# Nanobody design against a DUF6876 domain-containing protein

The target, from Pseudomonadota: MDSSQLKHNMAQFTGTENYYRHVLSRMKYTDGVQFFAENAGGGAYWFLDIVGTELIEIQQSQPFISIKLRAQDNKADISATDGNDSPLYKRHIEFTDCPDGVWEFYLIDGIMLLTREY

The starting nanobody, numbered sequentially like the target: QVQLQESGGGLVMTGGSLRLSCAVSGRSVSDYDIAWFRQAPGKEREFVSGMLGRVGRTYSADSVKDRFTISRDKTKNTVYLQMNSLKPEDTAVYYCAAARFVLRAAMNREEKYDYWGQGTQVTVSS

Predicted structure:
């Protein structure tokens, strides 16, 4: 699924019927996040693994985290803020097949979701 | 613990306006998703309008979205419901409710809210 198709399909998620439990952590995620994980390149569960193991630990002092995955030219940068543009986290991803674009998420009380689902 | 106290109810003529207040104590209003519900005699409690505290986004039921506006004053830690063009059908007890987090798809579901005020009566006369 290319970047434009992925963005279009993700925009249709404005809520969730199900919560899924991340395999490696206590994090839960929504239908929209599952769709991203299944359809971004060959799959983006590696990204959920990073959020669920590294950002979830920040959640204890930051109940609301805004997350951006900036993918370009088979590389990506992950950044997270407290919702007021105060930086909490940065990580570079040297190799990914995630489609080019800026992919945006929230992590709220241990639940990862698309921004439009909130 | 979060505590909610509604005020501003009363009797108003059809076509009039009223502003309800929900004073939040114990915690910041910005850390909670706040909604107004109402219950008319003999009817189920229904969602009126809500505000997502962390992002400030608001939602209203279709029946009131052109007449009611939810807002807040962070310095007073208070959420408001401005009700304009009131109709007899708006007669109800209005409740303020809060949760730490409510997804958009569930914002109209009263069971998702953990804290409730005692309610304030609004009566719209013909």

Nothing here was measured in a lab; structures and outcomes alike are computed.

## Trial 1: arginine 54 to phenylalanine, glutamate 110 to proline

The binder's Arg54, in CDR2, rests against target Phe64, while its Glu110, in CDR3, makes no lasting contact. The mutant shows enhanced predicted binding and becomes the current lead.

Phe54 reaches target Pro63, Phe64, Ile108 and Tyr118, and Pro110 stays out of contact. An aromatic ring plausibly suits this nonpolar patch, though the swaps are not separated. The gain comes despite binder Arg100 losing its salt bridge to target Asp109.

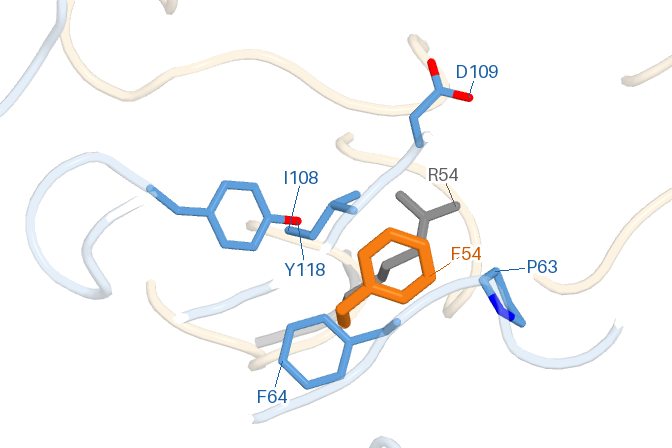
Arginine 54 to phenylalanine near target Pro63, Phe64, Ile108 and Tyr118, with the old side chain gray, the new one orange and target residues blue. In every panel, a dashed line is a polar contact in that particular model; the text goes by what most predictions agree on, which may be fewer bonds.

## Trial 2: leucine 52 to isoleucine, leucine 103 to valine

Binder Leu52, in CDR2, touches target Tyr118, and Leu103, in CDR3, touches target Thr16 and Tyr19. The pair is predicted to impair binding and is dropped.

Ile52 keeps its contact, but Val103 meets only target Gly15, and binder Val55 loses Tyr118. Valine may be too short to reach leucine's partners.

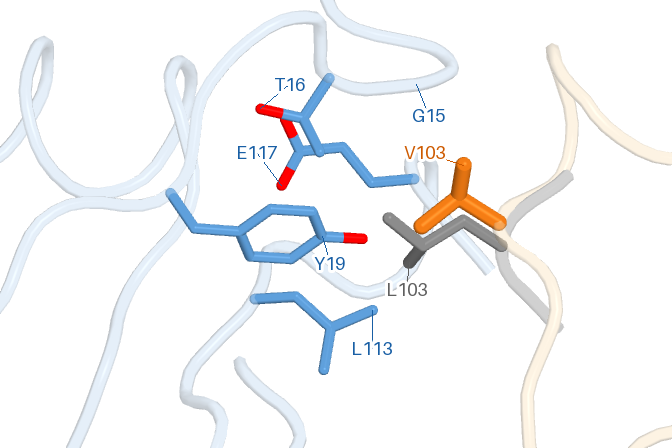
Leucine 103 to valine near target Gly15, Thr16 and Tyr19.

## Trial 3: phenylalanine 54 to leucine, arginine 104 to leucine

Binder Phe54 covers the nonpolar patch. Arg104, in CDR3, touches target Tyr118 and forms a backbone-to-backbone hydrogen bond with target Glu117. Placed in the current lead, these swaps shift predicted binding sharply for the worse.

No reliable bound structure emerges. Losing either the ring or the long, charged side chain could be responsible.

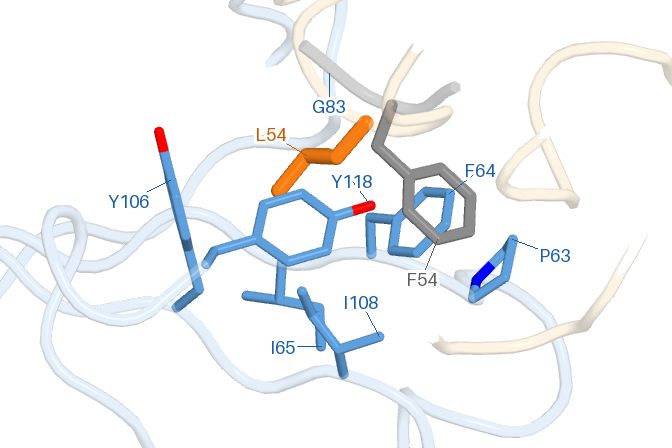
Phenylalanine 54 to leucine near target Pro63, Phe64, Ile108 and Tyr118.

## Trial 4: aspartate 31 to asparagine, leucine 52 to alanine, valine 55 to threonine

Binder Asp31, in CDR1, has no steady partner. Leu52 touches target Tyr118, and Val55 lies against target Phe64, Tyr106 and Tyr118. Together the swaps strengthen the modelled interaction, and all are kept.

Their own contacts are unchanged, but the backbones of binder Gly53 and Phe54 gain hydrogen bonds to Tyr118, and binder Arg57 gains one to the backbone of target Thr115. The smaller Ala52 may let CDR2 settle closer, although no swap can be credited alone.

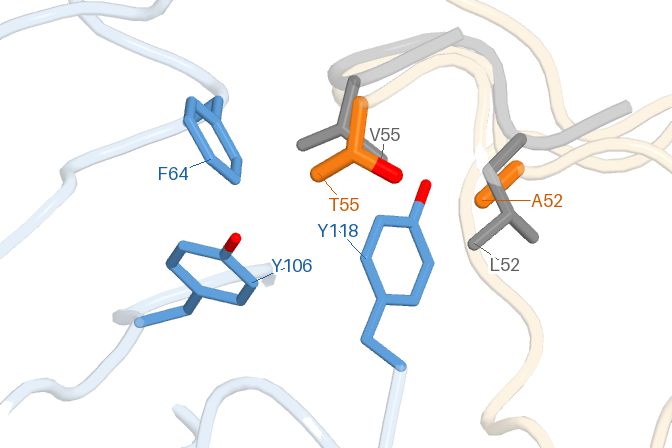
Valine 55 to threonine and leucine 52 to alanine near target Phe64, Tyr106 and Tyr118.

## Trial 5: glycine 53 to aspartate

Binder Gly53 hydrogen-bonds to target Tyr118 through its backbone. Per the model, the swap probably leaves recognition intact, and the current lead stands.

Asp53 keeps that bond, which needs no particular side chain and may explain the tolerance.

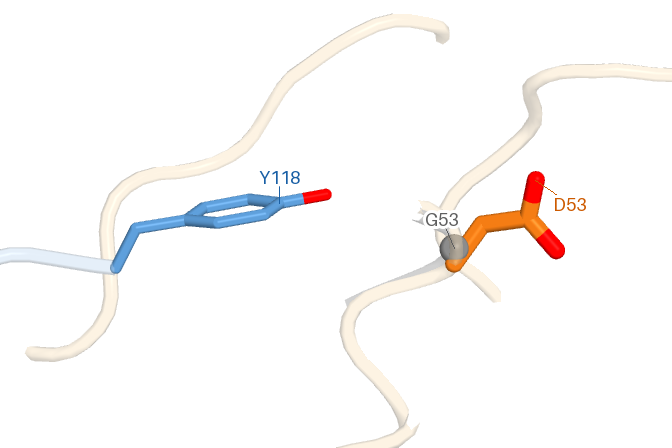
Glycine 53 to aspartate beside target Tyr118.

## Trial 6: arginine 57 to tyrosine, leucine 103 to phenylalanine

Binder Arg57, in CDR2, hydrogen-bonds to the backbones of target Thr115 and Tyr118, while Leu103 touches Thr16 and Tyr19. With both swaps in place, predicted engagement about matches the current lead's, and neither is kept.

Tyr57 loses contact, whereas Phe103 additionally reaches target Gly15, Thr30, Leu113 and Glu117. Gains and losses may cancel.

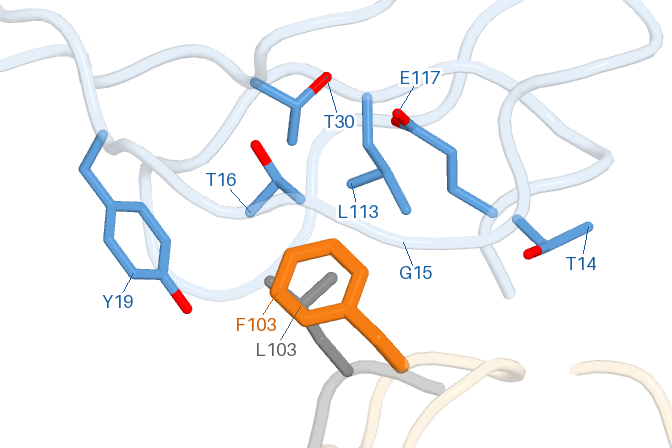
Leucine 103 to phenylalanine among target Gly15, Thr16, Tyr19, Thr30, Leu113 and Glu117.

## Trial 7: arginine 104 to asparagine

Binder Arg104 pairs its backbone with target Glu117 and leans on Tyr118. The mutant's predicted binding is diminished, so arginine stays.

Asn104 retains both contacts and adds hydrogen bonds to the backbones of target Thr14 and Arg116, so the contacts do not explain the loss. Arginine's length or charge may matter.

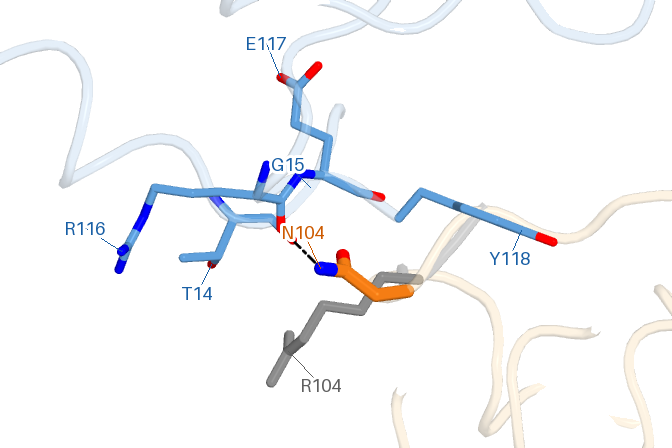
Arginine 104 to asparagine near target Thr14, Arg116, Glu117 and Tyr118.

## Trial 8: arginine 57 to serine, tyrosine 59 to tryptophan, leucine 103 to lysine

Binder Arg57 and Tyr59, both in CDR2, hydrogen-bond to the backbone of target Tyr118, and Leu103 touches Thr16 and Tyr19. The combination is expected to impair binding severely and is discarded.

The complex cannot be modelled with confidence. Tryptophan's bulk or lysine's charge might interfere, but the cause is unresolved.

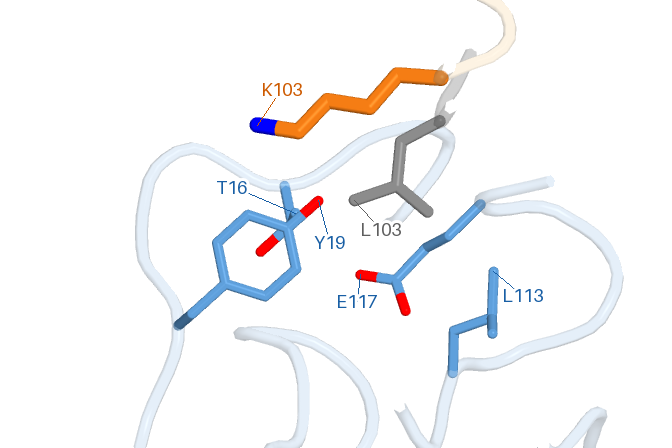
Leucine 103 to lysine near target Thr16 and Tyr19.

## Trial 9: aspartate 33 to isoleucine, phenylalanine 54 to tyrosine, arginine 104 to leucine

Binder Asp33, in CDR1, hydrogen-bonds to target Tyr118, which Phe54 and Arg104 also touch. Introduced into the current lead, these swaps shift computed binding very unfavorably.

The binder finds no convincing position. Isoleucine cannot supply aspartate's side-chain hydrogen bond, and tyrosine brings a hydroxyl to a nonpolar patch; either could compound the loss of Arg104.

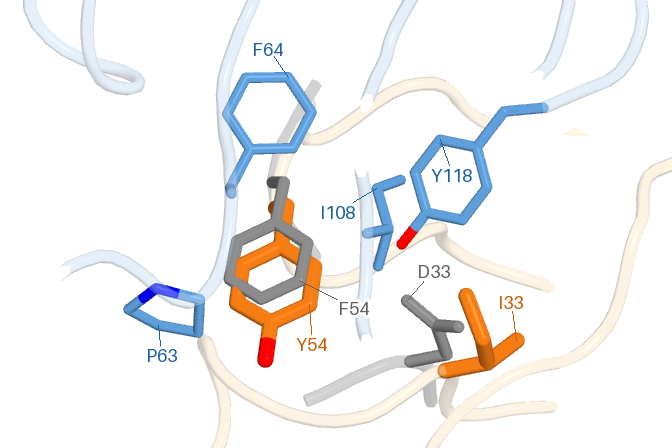
Phenylalanine 54 to tyrosine and aspartate 33 to isoleucine near target Phe64, Ile108 and Tyr118.

## Trial 10: alanine 52 to leucine, phenylalanine 101 to alanine

Binder Ala52 touches target Tyr118, and Phe101, in CDR3, spans target Ile108, Asp109, Ile111, Leu113 and Tyr118. The pair greatly weakens the predicted interaction and is dropped.

No dependable complex results. Earlier leads accommodate Leu52, so removing the ring from a largely hydrophobic surface is the likelier cause.

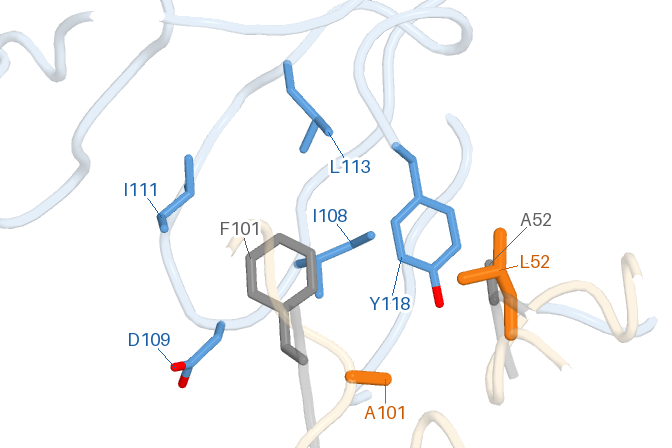
Phenylalanine 101 to alanine and alanine 52 to leucine near target Ile108, Ile111, Leu113 and Tyr118.

## Trial 11: phenylalanine 54 to leucine, arginine 104 to serine

Binder Phe54 and Arg104 both contact target Tyr118, from different loops. Per the model, replacing them probably impairs recognition badly, so both stay.

The binding arrangement is uncertain. The result echoes trial 3, again without separating the two positions.

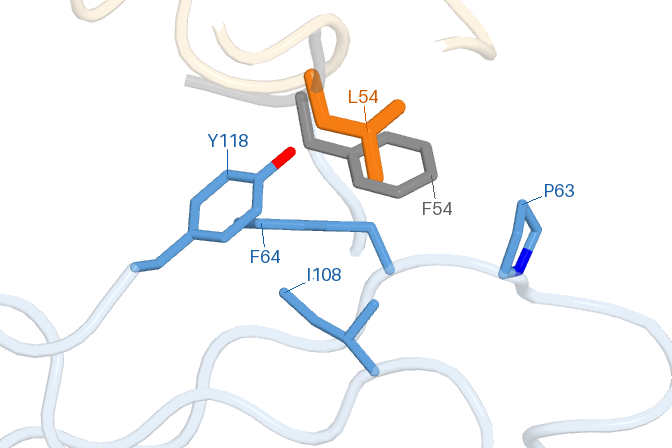
Phenylalanine 54 to leucine near target Pro63, Phe64, Ile108 and Tyr118.

## Trial 12: aspartate 33 to phenylalanine, threonine 55 to tyrosine, arginine 104 to histidine

Binder Asp33, Thr55 and Arg104 all touch target Tyr118, and Thr55 also meets Phe64 and Tyr106. With these swaps, modelled engagement is far worse than the current lead's.

No trustworthy structure is found. The added rings may crowd the space around Tyr118.

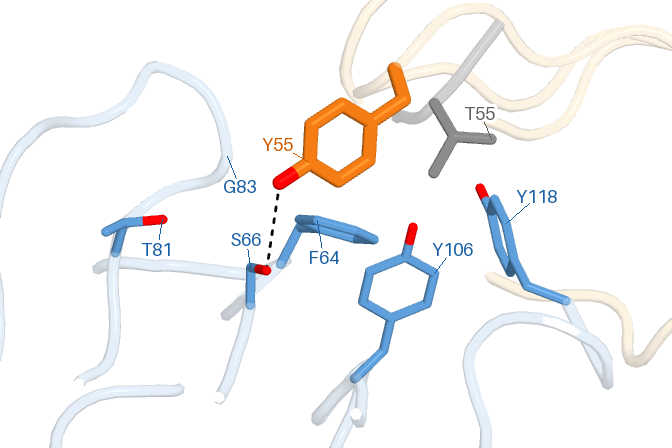
Threonine 55 to tyrosine near target Phe64, Tyr106 and Tyr118.

## Trial 13: threonine 55 to alanine, phenylalanine 101 to serine, valine 102 to isoleucine

Binder Thr55 lies against the target's aromatic residues, Phe101 covers Ile108, Ile111 and Leu113, and Val102 only grazes Tyr118. The mutant's predicted binding is greatly diminished, and it is set aside.

Its placement is unresolved. Small, polar serine probably cannot replace the ring at 101, though the other swaps may contribute.

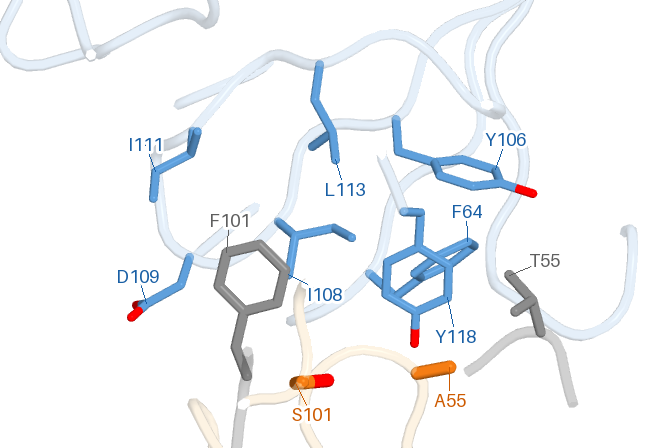
Phenylalanine 101 to serine and threonine 55 to alanine near target Tyr106, Ile108, Ile111, Leu113 and Tyr118.

## Trial 14: leucine 103 to aspartate, asparagine 108 to serine

Binder Leu103 rests on target Thr16 and Tyr19, while binder Asn108, in CDR3, has no stable contact. The pair improves predicted binding and enters the current lead.

Asp103 still touches Thr16 and hydrogen-bonds to its backbone and to Tyr19; Ser108 stays clear. Binder Arg100 regains its salt bridge to target Asp109, and Phe101 reaches Tyr19. A carboxylate plausibly suits the hydrogen-bond donors here, though its effect is not isolated.

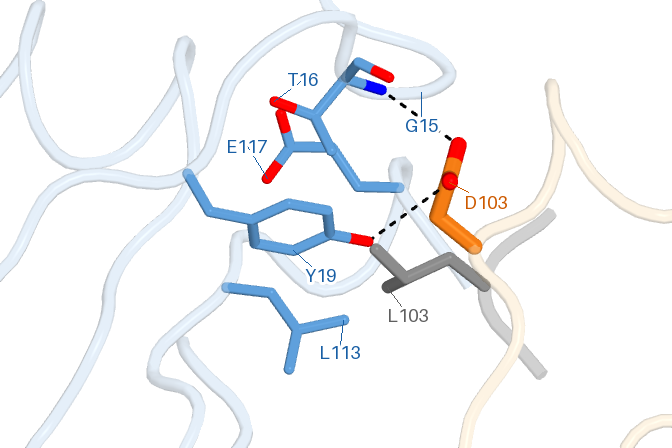
Leucine 103 to aspartate near target Thr16 and Tyr19.

## Trial 15: asparagine 31 to arginine, aspartate 33 to glutamate, alanine 105 to valine

In the current lead, binder Asn31 touches target Pro63, Asp33 hydrogen-bonds to Tyr118, and Ala105, in CDR3, touches Gly15. These swaps shift predicted binding unfavorably and are dropped.

Each larger residue keeps its partner, and binder Arg100 loses its packing against target Asp109. The contacts offer no clear explanation.

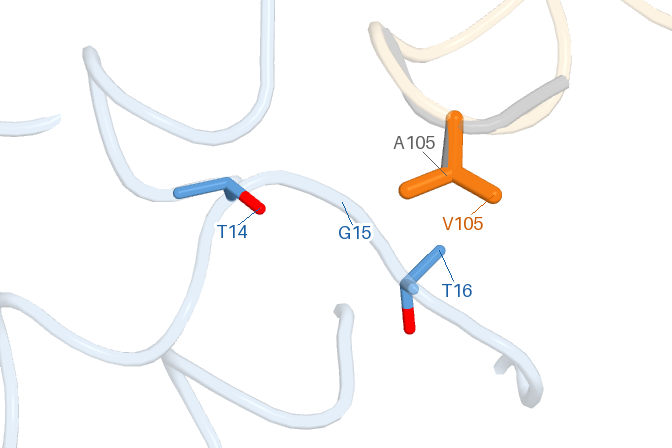
Alanine 105 to valine near target Thr14, Gly15 and Thr16.

## Trial 16: tyrosine 59 to threonine

Binder Tyr59 hydrogen-bonds to the backbone of target Tyr118. The swap strengthens the computed interaction and is kept.

Thr59 makes no lasting contact, and binder Ala105 loses target Gly15, so the contacts do not account for the gain. A smaller residue may ease crowding.

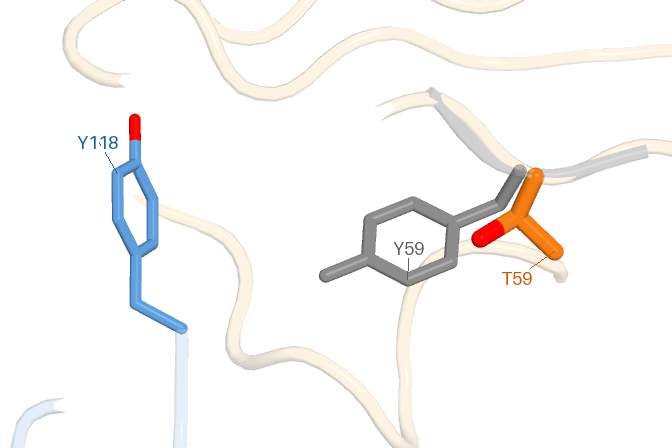
Tyrosine 59 to threonine near target Tyr118.

## Trial 17: phenylalanine 54 to leucine, arginine 100 to tyrosine, phenylalanine 101 to histidine

Binder Phe54 and Phe101 cover the target's nonpolar surfaces, and Arg100, in CDR3, forms a salt bridge with target Asp109. Per the model, these swaps probably impair recognition severely, and the current lead stands.

No credible complex forms. Losing both phenylalanines probably matters more than losing the salt bridge, which trial 1 does without.

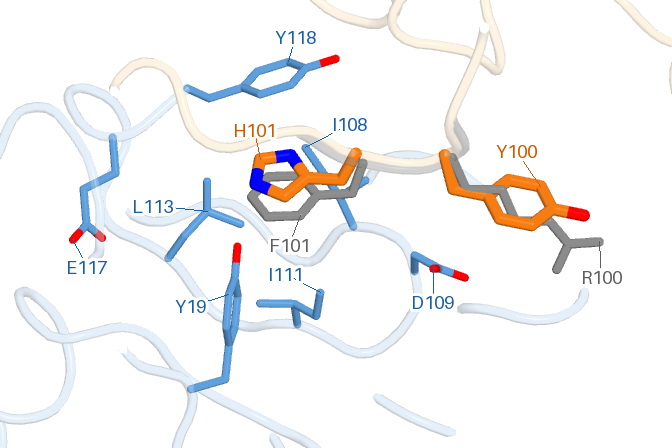
Phenylalanine 101 to histidine and arginine 100 to tyrosine, overlaid on the earlier design's pose, near target Ile108, Asp109, Ile111 and Leu113.

## What this target wants from a binder

The best design comes from trial 16 and carries Asn31, Ala52, Phe54, Thr55, Thr59, Asp103, Ser108 and Pro110. Its interface is confidently modelled, and its predicted binding far exceeds that of the start.

Its sequence: QVQLQESGGGLVMTGGSLRLSCAVSGRSVSNYDIAWFRQAPGKEREFVSGMAGFTGRTTSADSVKDRFTISRDKTKNTVYLQMNSLKPEDTAVYYCAAARFVDRAAMSRPEKYDYWGQGTQVTVSS

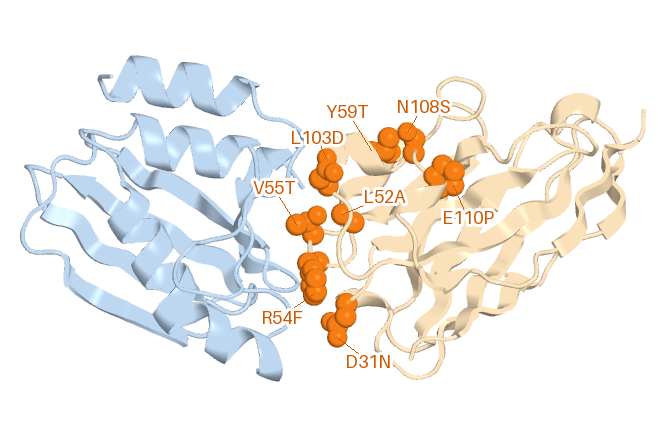
The final complex, with the target pale blue, the binder pale orange and side chains that differ from the start as orange spheres.

The predictions favor surrounding the target's terminal Tyr118 with all three CDRs. Binder Asp33, Arg57 and the backbone at 53 and 54 supply hydrogen bonds, while compact Ala52 and Thr55 pack alongside. Phenylalanine is favored at binder 54, against target Pro63, Phe64 and Ile108, and at 101, against target Ile108, Ile111 and Leu113.

Among the binder's polar positions, the predictions favor aspartate at 103 beside target Thr16, arginine at 104 beside Glu117 and Tyr118, and threonine over tyrosine at 59. Arg100 adds a salt bridge to target Asp109.

They disfavor replacing Arg104, giving up either phenylalanine, or putting bulky residues at 33 and 55, although most of that evidence comes from combined swaps. Extra contacts alone do not ensure better predicted binding.